# Editing a nanobody against ribosomal-protein-alanine N-acetyltransferase

The target is ribosomal-protein-alanine N-acetyltransferase from Insolitispirillum peregrinum.

Target sequence: MAGNFVPMSPMTDADQTPDQTIATTAHAPLLAAIHGEAFADPWDSAAFVALLNDPTNSALLFAQDGEPVGFILCRLVLDEAEIITIATRPCCQRQGWGRRMITSMTASLRAGGAATLFLEVADDNSAAQALYEQGGFQTVGRRKGYYPPHHAGERARDALVMSLAL

Starting nanobody, numbered sequentially like the target: EVQLVESGGGTVQPGGSLRLSCEVSGTISSKYVMGWDRQAPGKQRELVATIFSSGNTYYADSVKGRFAISRDKDKNTVYLEMNNLKPEDTAVYYCDVYYYDRRSGEILHSWGQGTQVTVSS

Structure prediction before any mutation:
């Protein structure tokens, strides 16, 4: 086939993605700080170094107006992906960042060959469940007693397993 | 380019105090996150403390209640007050900055050459 040159169309503003960074181990302290703001039982920097050194794991760190807002960390093995953790800084919550981060990561996972994205969520976390259902996730299982209770003396909490076809 | 210069390290006895300083120079965004990491010989670098542009702070469990991070925005300087120092705090302490690069749209990381803190009897 003869090599014909075809001019490339210019990029449009509608094609721009949110500001994001592929996180490396250099970012692990920042991820730990964000996780520490967002969670009562956060993971430390060493945990994020270990996660990011695993080649099946990837993380996207997001910014708005030059400020870090949150990150999502996923594992992909063959065609199955799972959200390992997702964190939005308290200052940036209830602004749709959870959905935006999932949307950006699914594009990356799709490009990497993922067919399904899984997550686990506490069965008493109605807000997160609603967010995931609005994003197209469906409940596909339940793990009894998966999470520790909120308070000493209470029962362990179940996890719902949810999935999204990519 | 962004450059960071740490100072204030030294040798103290257990229970002593030190104050580290880090001055940021060069062209960076108006908002940035600063912090301190440390590395003892043969060990992984670990987070010590972080201060966000909002003023919110985060501390590793090993230093909570003993260390305090603060920022002087007028001088582009971050401080780490270290109290009740223990031999386990012996390390090279590195100042870190995470800043937004407008050209790439990415958050970049820079760090200094470090300052030695030694806690020994």
């Amino acid at each position: 086939m003869a090599g014909n040159f075809v001019p490339m169309s210019p990029m449009t503003d509608a094609d721009q993605t949110p500001d994001q960074t592929i996180a490396t181990t250099a970012h692990a302290p920042l991820l730990a700080a964000i996780h520490g703001e967002a969670f009562a039982d956060p993971w430390d920097s060493a945990a994020f170094v270990a996660l990011l050194n695993d080649p099946t794991n990837s993380a996207l760190l997001f910014a708005q107006d030059g400020e870090p807002v949150g990150f999502i960390l996923c594992r992909l093995v063959l065609d199955e992906a799972e959200i390992i953790t997702i964190a939005t800084r308290p200052c940036c919550q209830r602004q749709g960042w959870g959905r935006r981060m999932i949307t950006s990561m699914t594009a990356s996972l799709r490009a990497g060959g993922a067919a399904t994205l899984f997550l686990e969520v506490a069965d008493d976390n109605s807000a997160a469940q609603a967010l995931y259902e609005q994003g197209g996730f469906q409940t596909v299982g339940r793990r009894k007693g998966y999470y520790p209770p909120h308070h000493a003396g209470e029962r362990a909490r179940d996890a719902l397993v949810m999935s999204l076809a990519l | 380019e962004v450059q960071l210069v740490e100072s204030g390290g030294g040798t103290v006895q257990p229970g002593g105090s030190l104050r580290l300083s880090c001055e940021v120079s060069g062209t960076i965004s108006s908002k940035y996150v600063m912090g301190w990491d440390r590395q003892a010989p043969g060990k992984q670098r670990e987070l010590v403390a972080t201060i966000f542009s909002s003023g919110n702070t985060y501390y590793a469990d090993s230093v909570k209640g003993r260390f305090a991070i603060s920022r002087d925005k007028d001088k582009n300087t971050v401080y780490l007050e270290m109290n009740n120092l223990k031999p386990e705090d012996t390390a090279v302490y590195y100042c870190d900055v995470y800043y937004y690069d407008r050209r790439s749209g990415e958050i970049l990381h820079s760090w200094g050459q470090g300052t030695q803190v030694t806690v020994s009897s």

All structures and binding effects described here are computed, not measured.

## CDR3 and the aromatic contact in CDR2

Round 1 tries Y98F+Y100W+H109K, which is predicted to destabilize the complex. Losing the two tyrosine hydroxyls coincides with losing hydrogen bonds to target D19 and the backbone of target A26. K109 bonds to that backbone instead, but packing against target E67 and P68 also thins. The starting design remains the incumbent, the best so far.

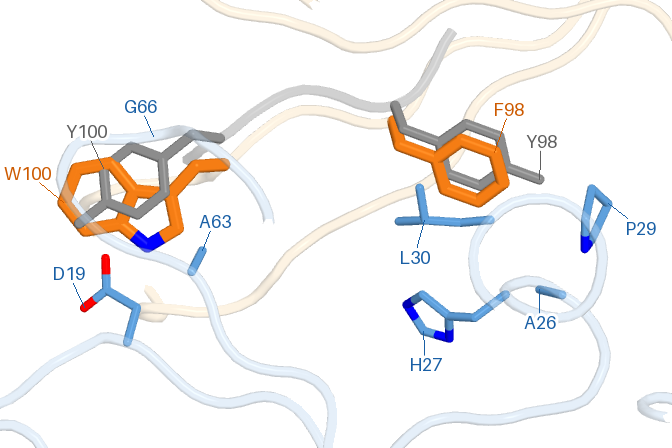
Y98F and Y100W near target D19, A26, H27 and L30, with old side chains gray, new ones orange and target residues blue. These views use one predicted model apiece and draw its polar contacts as dashes; the discussion ignores those that don't recur across predictions.

In round 2, V33W+F52Q+I107W is predicted to destabilize the complex severely, leaving no reliable pose. In the incumbent, binder F52 lies against target L30, A33, I34, E37, P68 and R89, while binder V33 and I107 also meet P68. Two tryptophans may crowd this patch, and glutamine offers it less nonpolar surface.

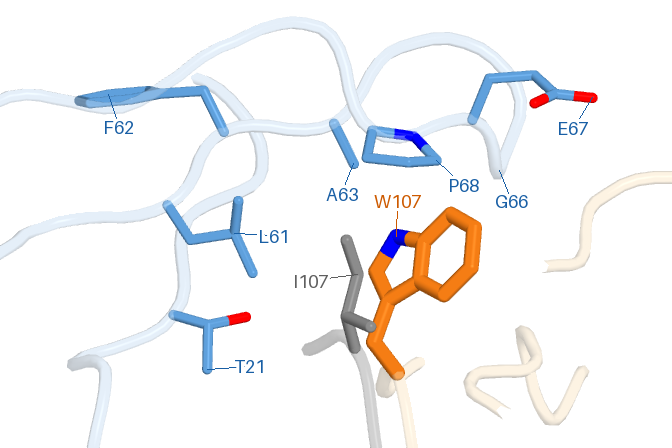
I107W laid onto the incumbent's pose, near target T21, L61, A63 and P68.

Round 3, K31S+V33F+F52N, is also predicted to destabilize the complex greatly. No trustworthy pose shows what replaces the old contacts, including binder K31's with target E67. Again position 33 grows while 52 turns polar, and either could be responsible.

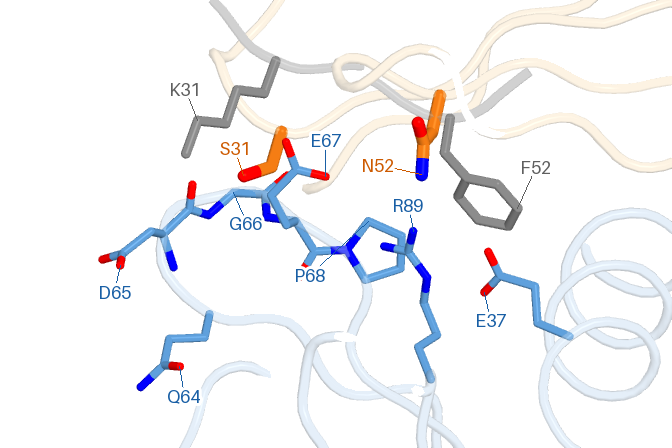
F52N and K31S laid onto the incumbent's pose, near target E37, E67, P68 and R89.

S29G+Y100F, in round 4, is predicted to stabilize the complex and becomes the incumbent. F100 gives up tyrosine's hydrogen bond to target D19 but still packs against D19 and G66, and adds target A63. Ring packing may matter more here than the hydroxyl. Binder position 29 makes no lasting contact either way, though an indirect contribution from glycine remains possible.

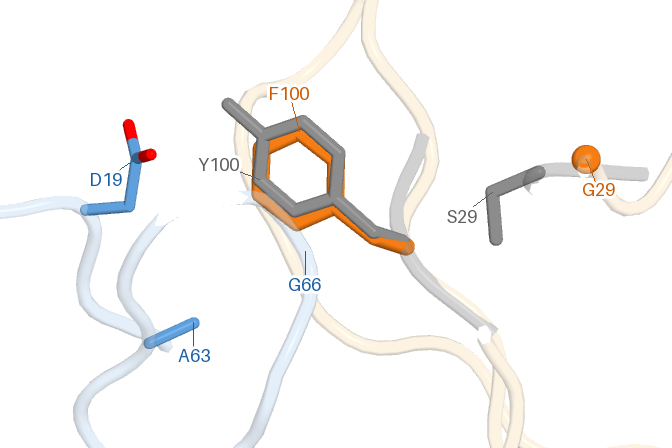
Y100F and S29G, shown with target D19, A63 and G66.

## The target's A33 helix and D19 loop

Round 5 brings Y32N+N56K+Y58H, predicted to destabilize the complex. Binder position 32 stays clear of the target, and K56 settles against target E37. The smaller H58 keeps target A33 but loses G36. Binder L47 loses target A33, and binder F52 loses E37 and P68, which may outweigh new packing on target L30.

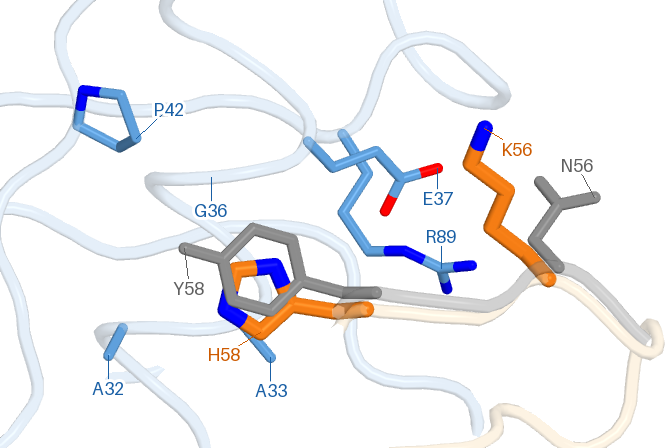
Y58H and N56K near target A33, G36, E37 and R89.

The prediction for round 6, F100M+I107S+L108S, is a large destabilization, with no dependable pose. Binder L108 had no stable contact, but I107 covered target L61, A63 and P68 while its backbone bonded to target T21 and H27. Serine could keep such bonds but would probably leave the nonpolar patch uncovered. The ring at binder 100 disappears too.

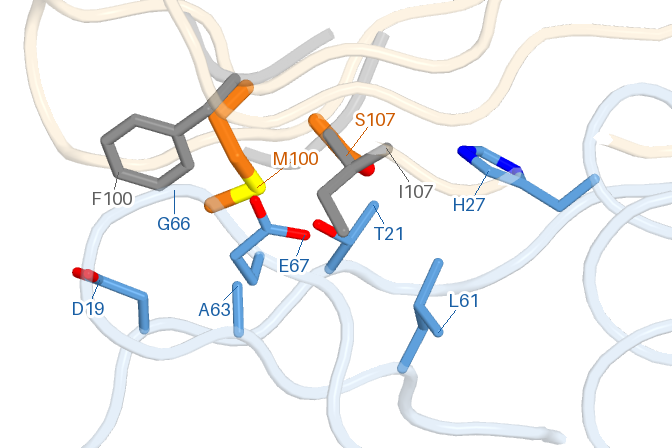
I107S and F100M laid onto the incumbent's pose, near target D19, T21, L61 and A63.

With V33A+S54V+G105Y, round 7 is predicted to destabilize the complex strongly. The binder shifts: its shortened residue 33 leaves target P68, V54 forms a backbone hydrogen bond to target E67, and Y105 only grazes target D19 and Q20. Binder Y32 and I107 gain contacts, but K31 and F100 lose some, so the new contacts apparently fail to repay the move.

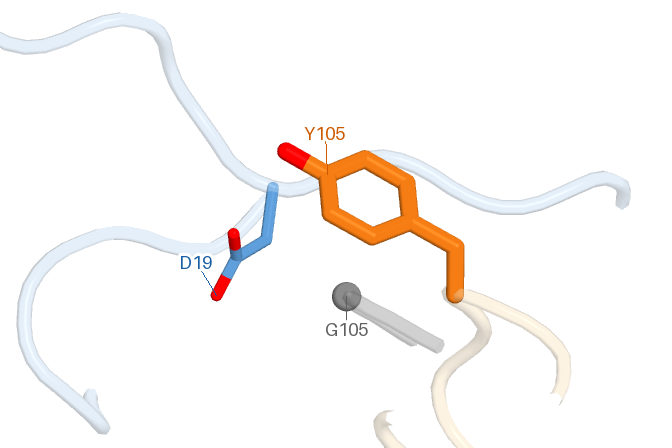
G105Y beside target D19.

## Around target R89, A26 and T21

Round 8 tests F52R+S54W+E106Y and is predicted to destabilize the complex heavily, with no credible pose. Arginine would put a positive charge on a largely nonpolar patch beside target R89. Bulky rings also replace binder S54, which brushed R89, and E106, which rested on target T21.

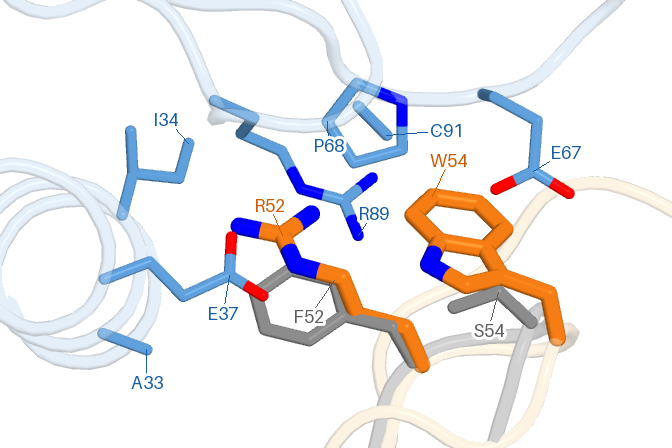
F52R and S54W laid onto the incumbent's pose, near target A33, I34, E37 and R89.

For round 9's V33N+Y98R+H109E, sharp destabilization is predicted, and the pose is unresolved. In the incumbent, binder Y98 and H109 both hydrogen-bond to target A26's backbone. Glutamate normally cannot donate such a bond, and the other edits bring polar groups to nonpolar target L30 and P68.

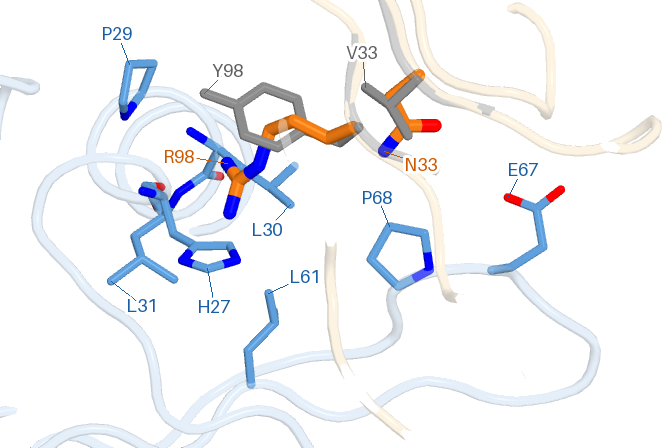
Y98R and V33N laid onto the incumbent's pose, near target H27, P29, L30 and P68.

Round 10, Y58N+F100Y+E106S, is predicted to destabilize the complex markedly and yields no reliable pose. The starting design held its pose with Y100, so suspicion falls more on the shortened side chains: binder 58, formerly against target A33 and G36, and 106, formerly against target T21.

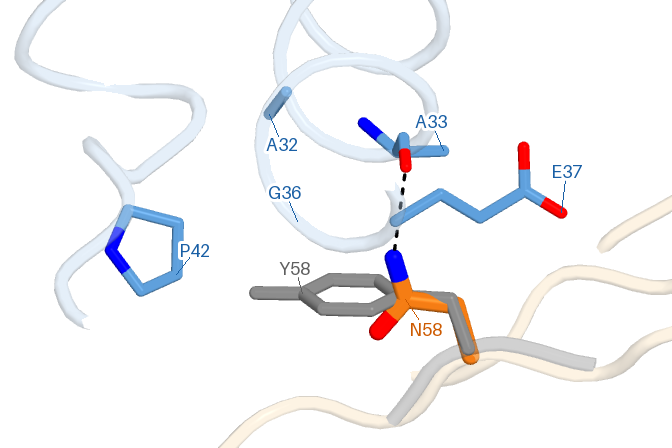
Y58N near target A32, A33, G36 and E37.

In round 11, S54D+N56K+Y58H is predicted to stabilize the complex, and all three edits carry forward. D54 turns a glancing contact with target R89 into a salt bridge. K56 only skims target E37 and R89, H58 keeps just target A33, and some packing is lost elsewhere. Round 5 shared N56K+Y58H, so the charge pair is the likeliest source of the gain, although that round also included Y32N.

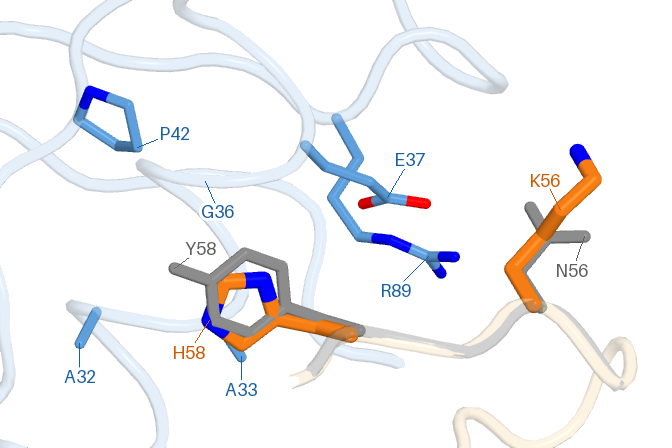
Y58H and N56K shown with target A33, G36, E37 and R89.

## The target's D65–E67 segment and its neighbors

Round 12 introduces K31S+Y32N+H109K, which is predicted to stabilize the complex and gives a new incumbent. Where lysine simply leaned on target E67, the short S31 hydrogen-bonds to target D65's backbone and touches G66 as well as E67. N32 makes no lasting contact, and K109 preserves the bond to target A26. Binder V33 gains target L30, and binder L47 gains target S45. Each edit appeared earlier in a losing combination, so a failed set need not condemn its members.

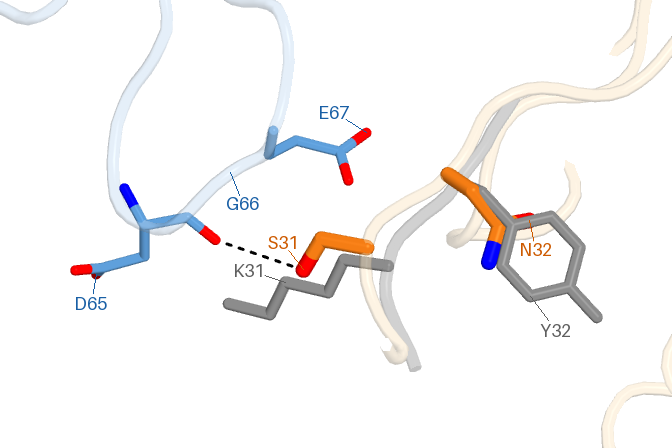
K31S and Y32N near target D65, G66 and E67.

S31H+D54T+H58F, in round 13, is predicted to destabilize the complex greatly, leaving the pose uncertain. Threonine cannot form a salt bridge with target R89, and histidine may fit poorly where serine met target D65. Earlier designs held a pose without either interaction, however, so these contacts do not fully explain the loss.

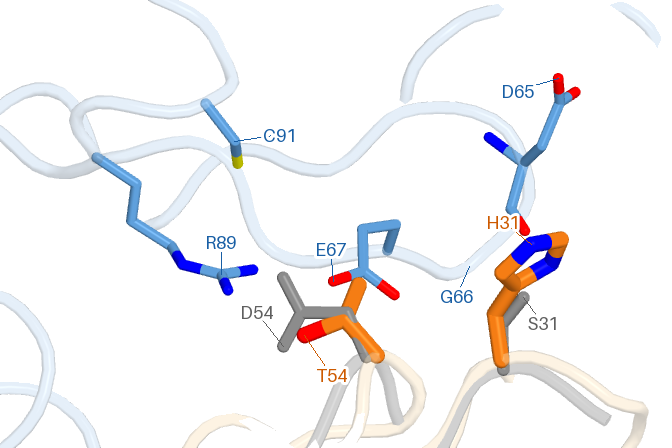
S31H and D54T near target D65, G66, E67 and R89.

Round 14 pairs S53P+Y98R, and the predicted destabilization is severe, with no dependable pose. Proline cannot donate binder S53's hydrogen bond to target E67 and may distort CDR2. As in round 9, arginine replaces the ring lying against target H27 and L30.

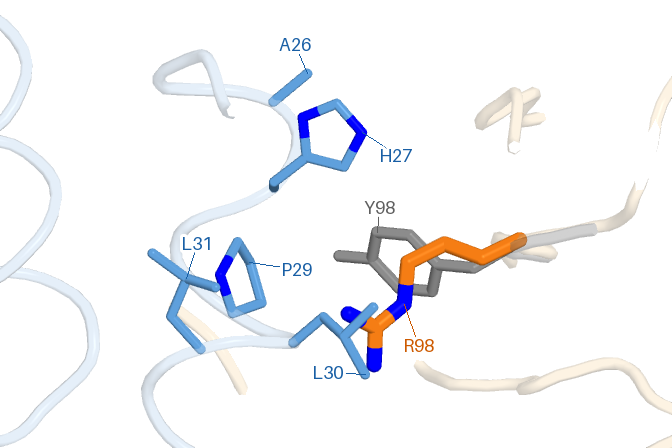
Y98R laid onto the incumbent's pose, near target A26, H27, P29 and L30.

Round 15's F52R+F100Q+K109M is predicted to destabilize the complex strongly, and no credible pose emerges. It removes the rings that covered target L30, A33 and I34 and target D19 and G66. Methionine also lacks lysine's donor group for target A26's backbone.

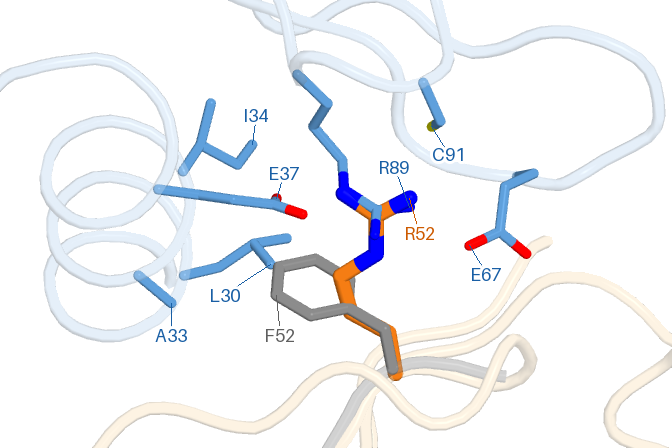
F52R laid onto the incumbent's pose, near target L30, A33, I34 and R89.

In round 16, F52Y+S53K+G105Y is predicted to destabilize the complex by a wide margin, with the pose unresolved. Tyrosine adds a hydroxyl near nonpolar target A33 and I34, and lysine may be too long to copy serine's bond to target E67. Y105 adds bulk where glycine skimmed target D19 and Q20. No single cause can be picked out.

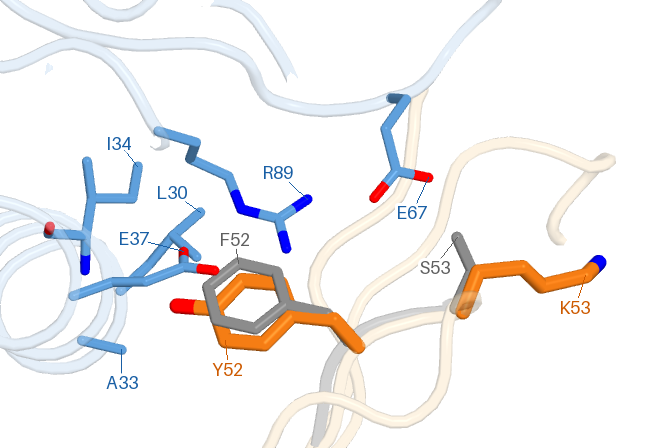
F52Y and S53K laid onto the incumbent's pose, near target A33, I34, E67 and R89.

## What the target wants

The round 12 design is the best overall. It carries S29G+K31S+Y32N+S54D+N56K+Y58H+Y100F+H109K, has a confidently modelled interface and is predicted to form a far more stable complex than the starting nanobody.

Final sequence: EVQLVESGGGTVQPGGSLRLSCEVSGTIGSSNVMGWDRQAPGKQRELVATIFSDGKTHYADSVKGRFAISRDKDKNTVYLEMNNLKPEDTAVYYCDVYYFDRRSGEILKSWGQGTQVTVSS

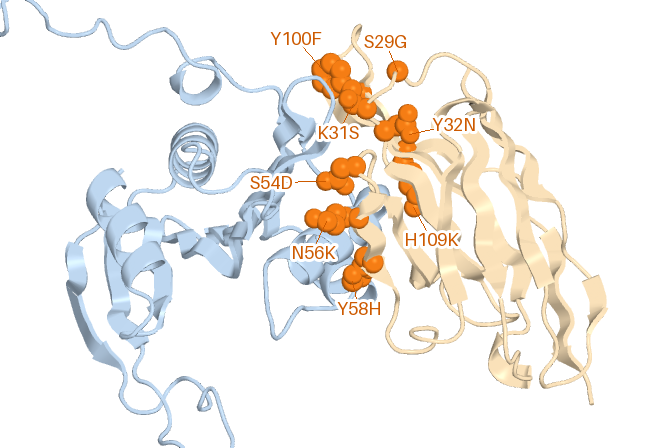
The whole final complex, with the target pale blue, the binder pale orange and side chains that differ from the start as orange spheres.

The predictions favor a nonpolar core, with binder F52 on target L30, A33 and I34, and binder V33 and I107 around target P68. They favor rings at binder 98, against target H27 and L30, and at 100, against target D19 and G66.

Around this core, they favor small hydroxyl side chains at binder 31 and 53 for target D65's backbone and E67, and aspartate at 54 for target R89. Hydrogen-bond donors at binder 98 and 109 suit target A26's backbone.

They disfavor combinations that replace binder F52, resize or polarize V33 or I107, put arginine at 98 or add bulk at 105. Because every round combines edits, these preferences remain inferences about individual positions.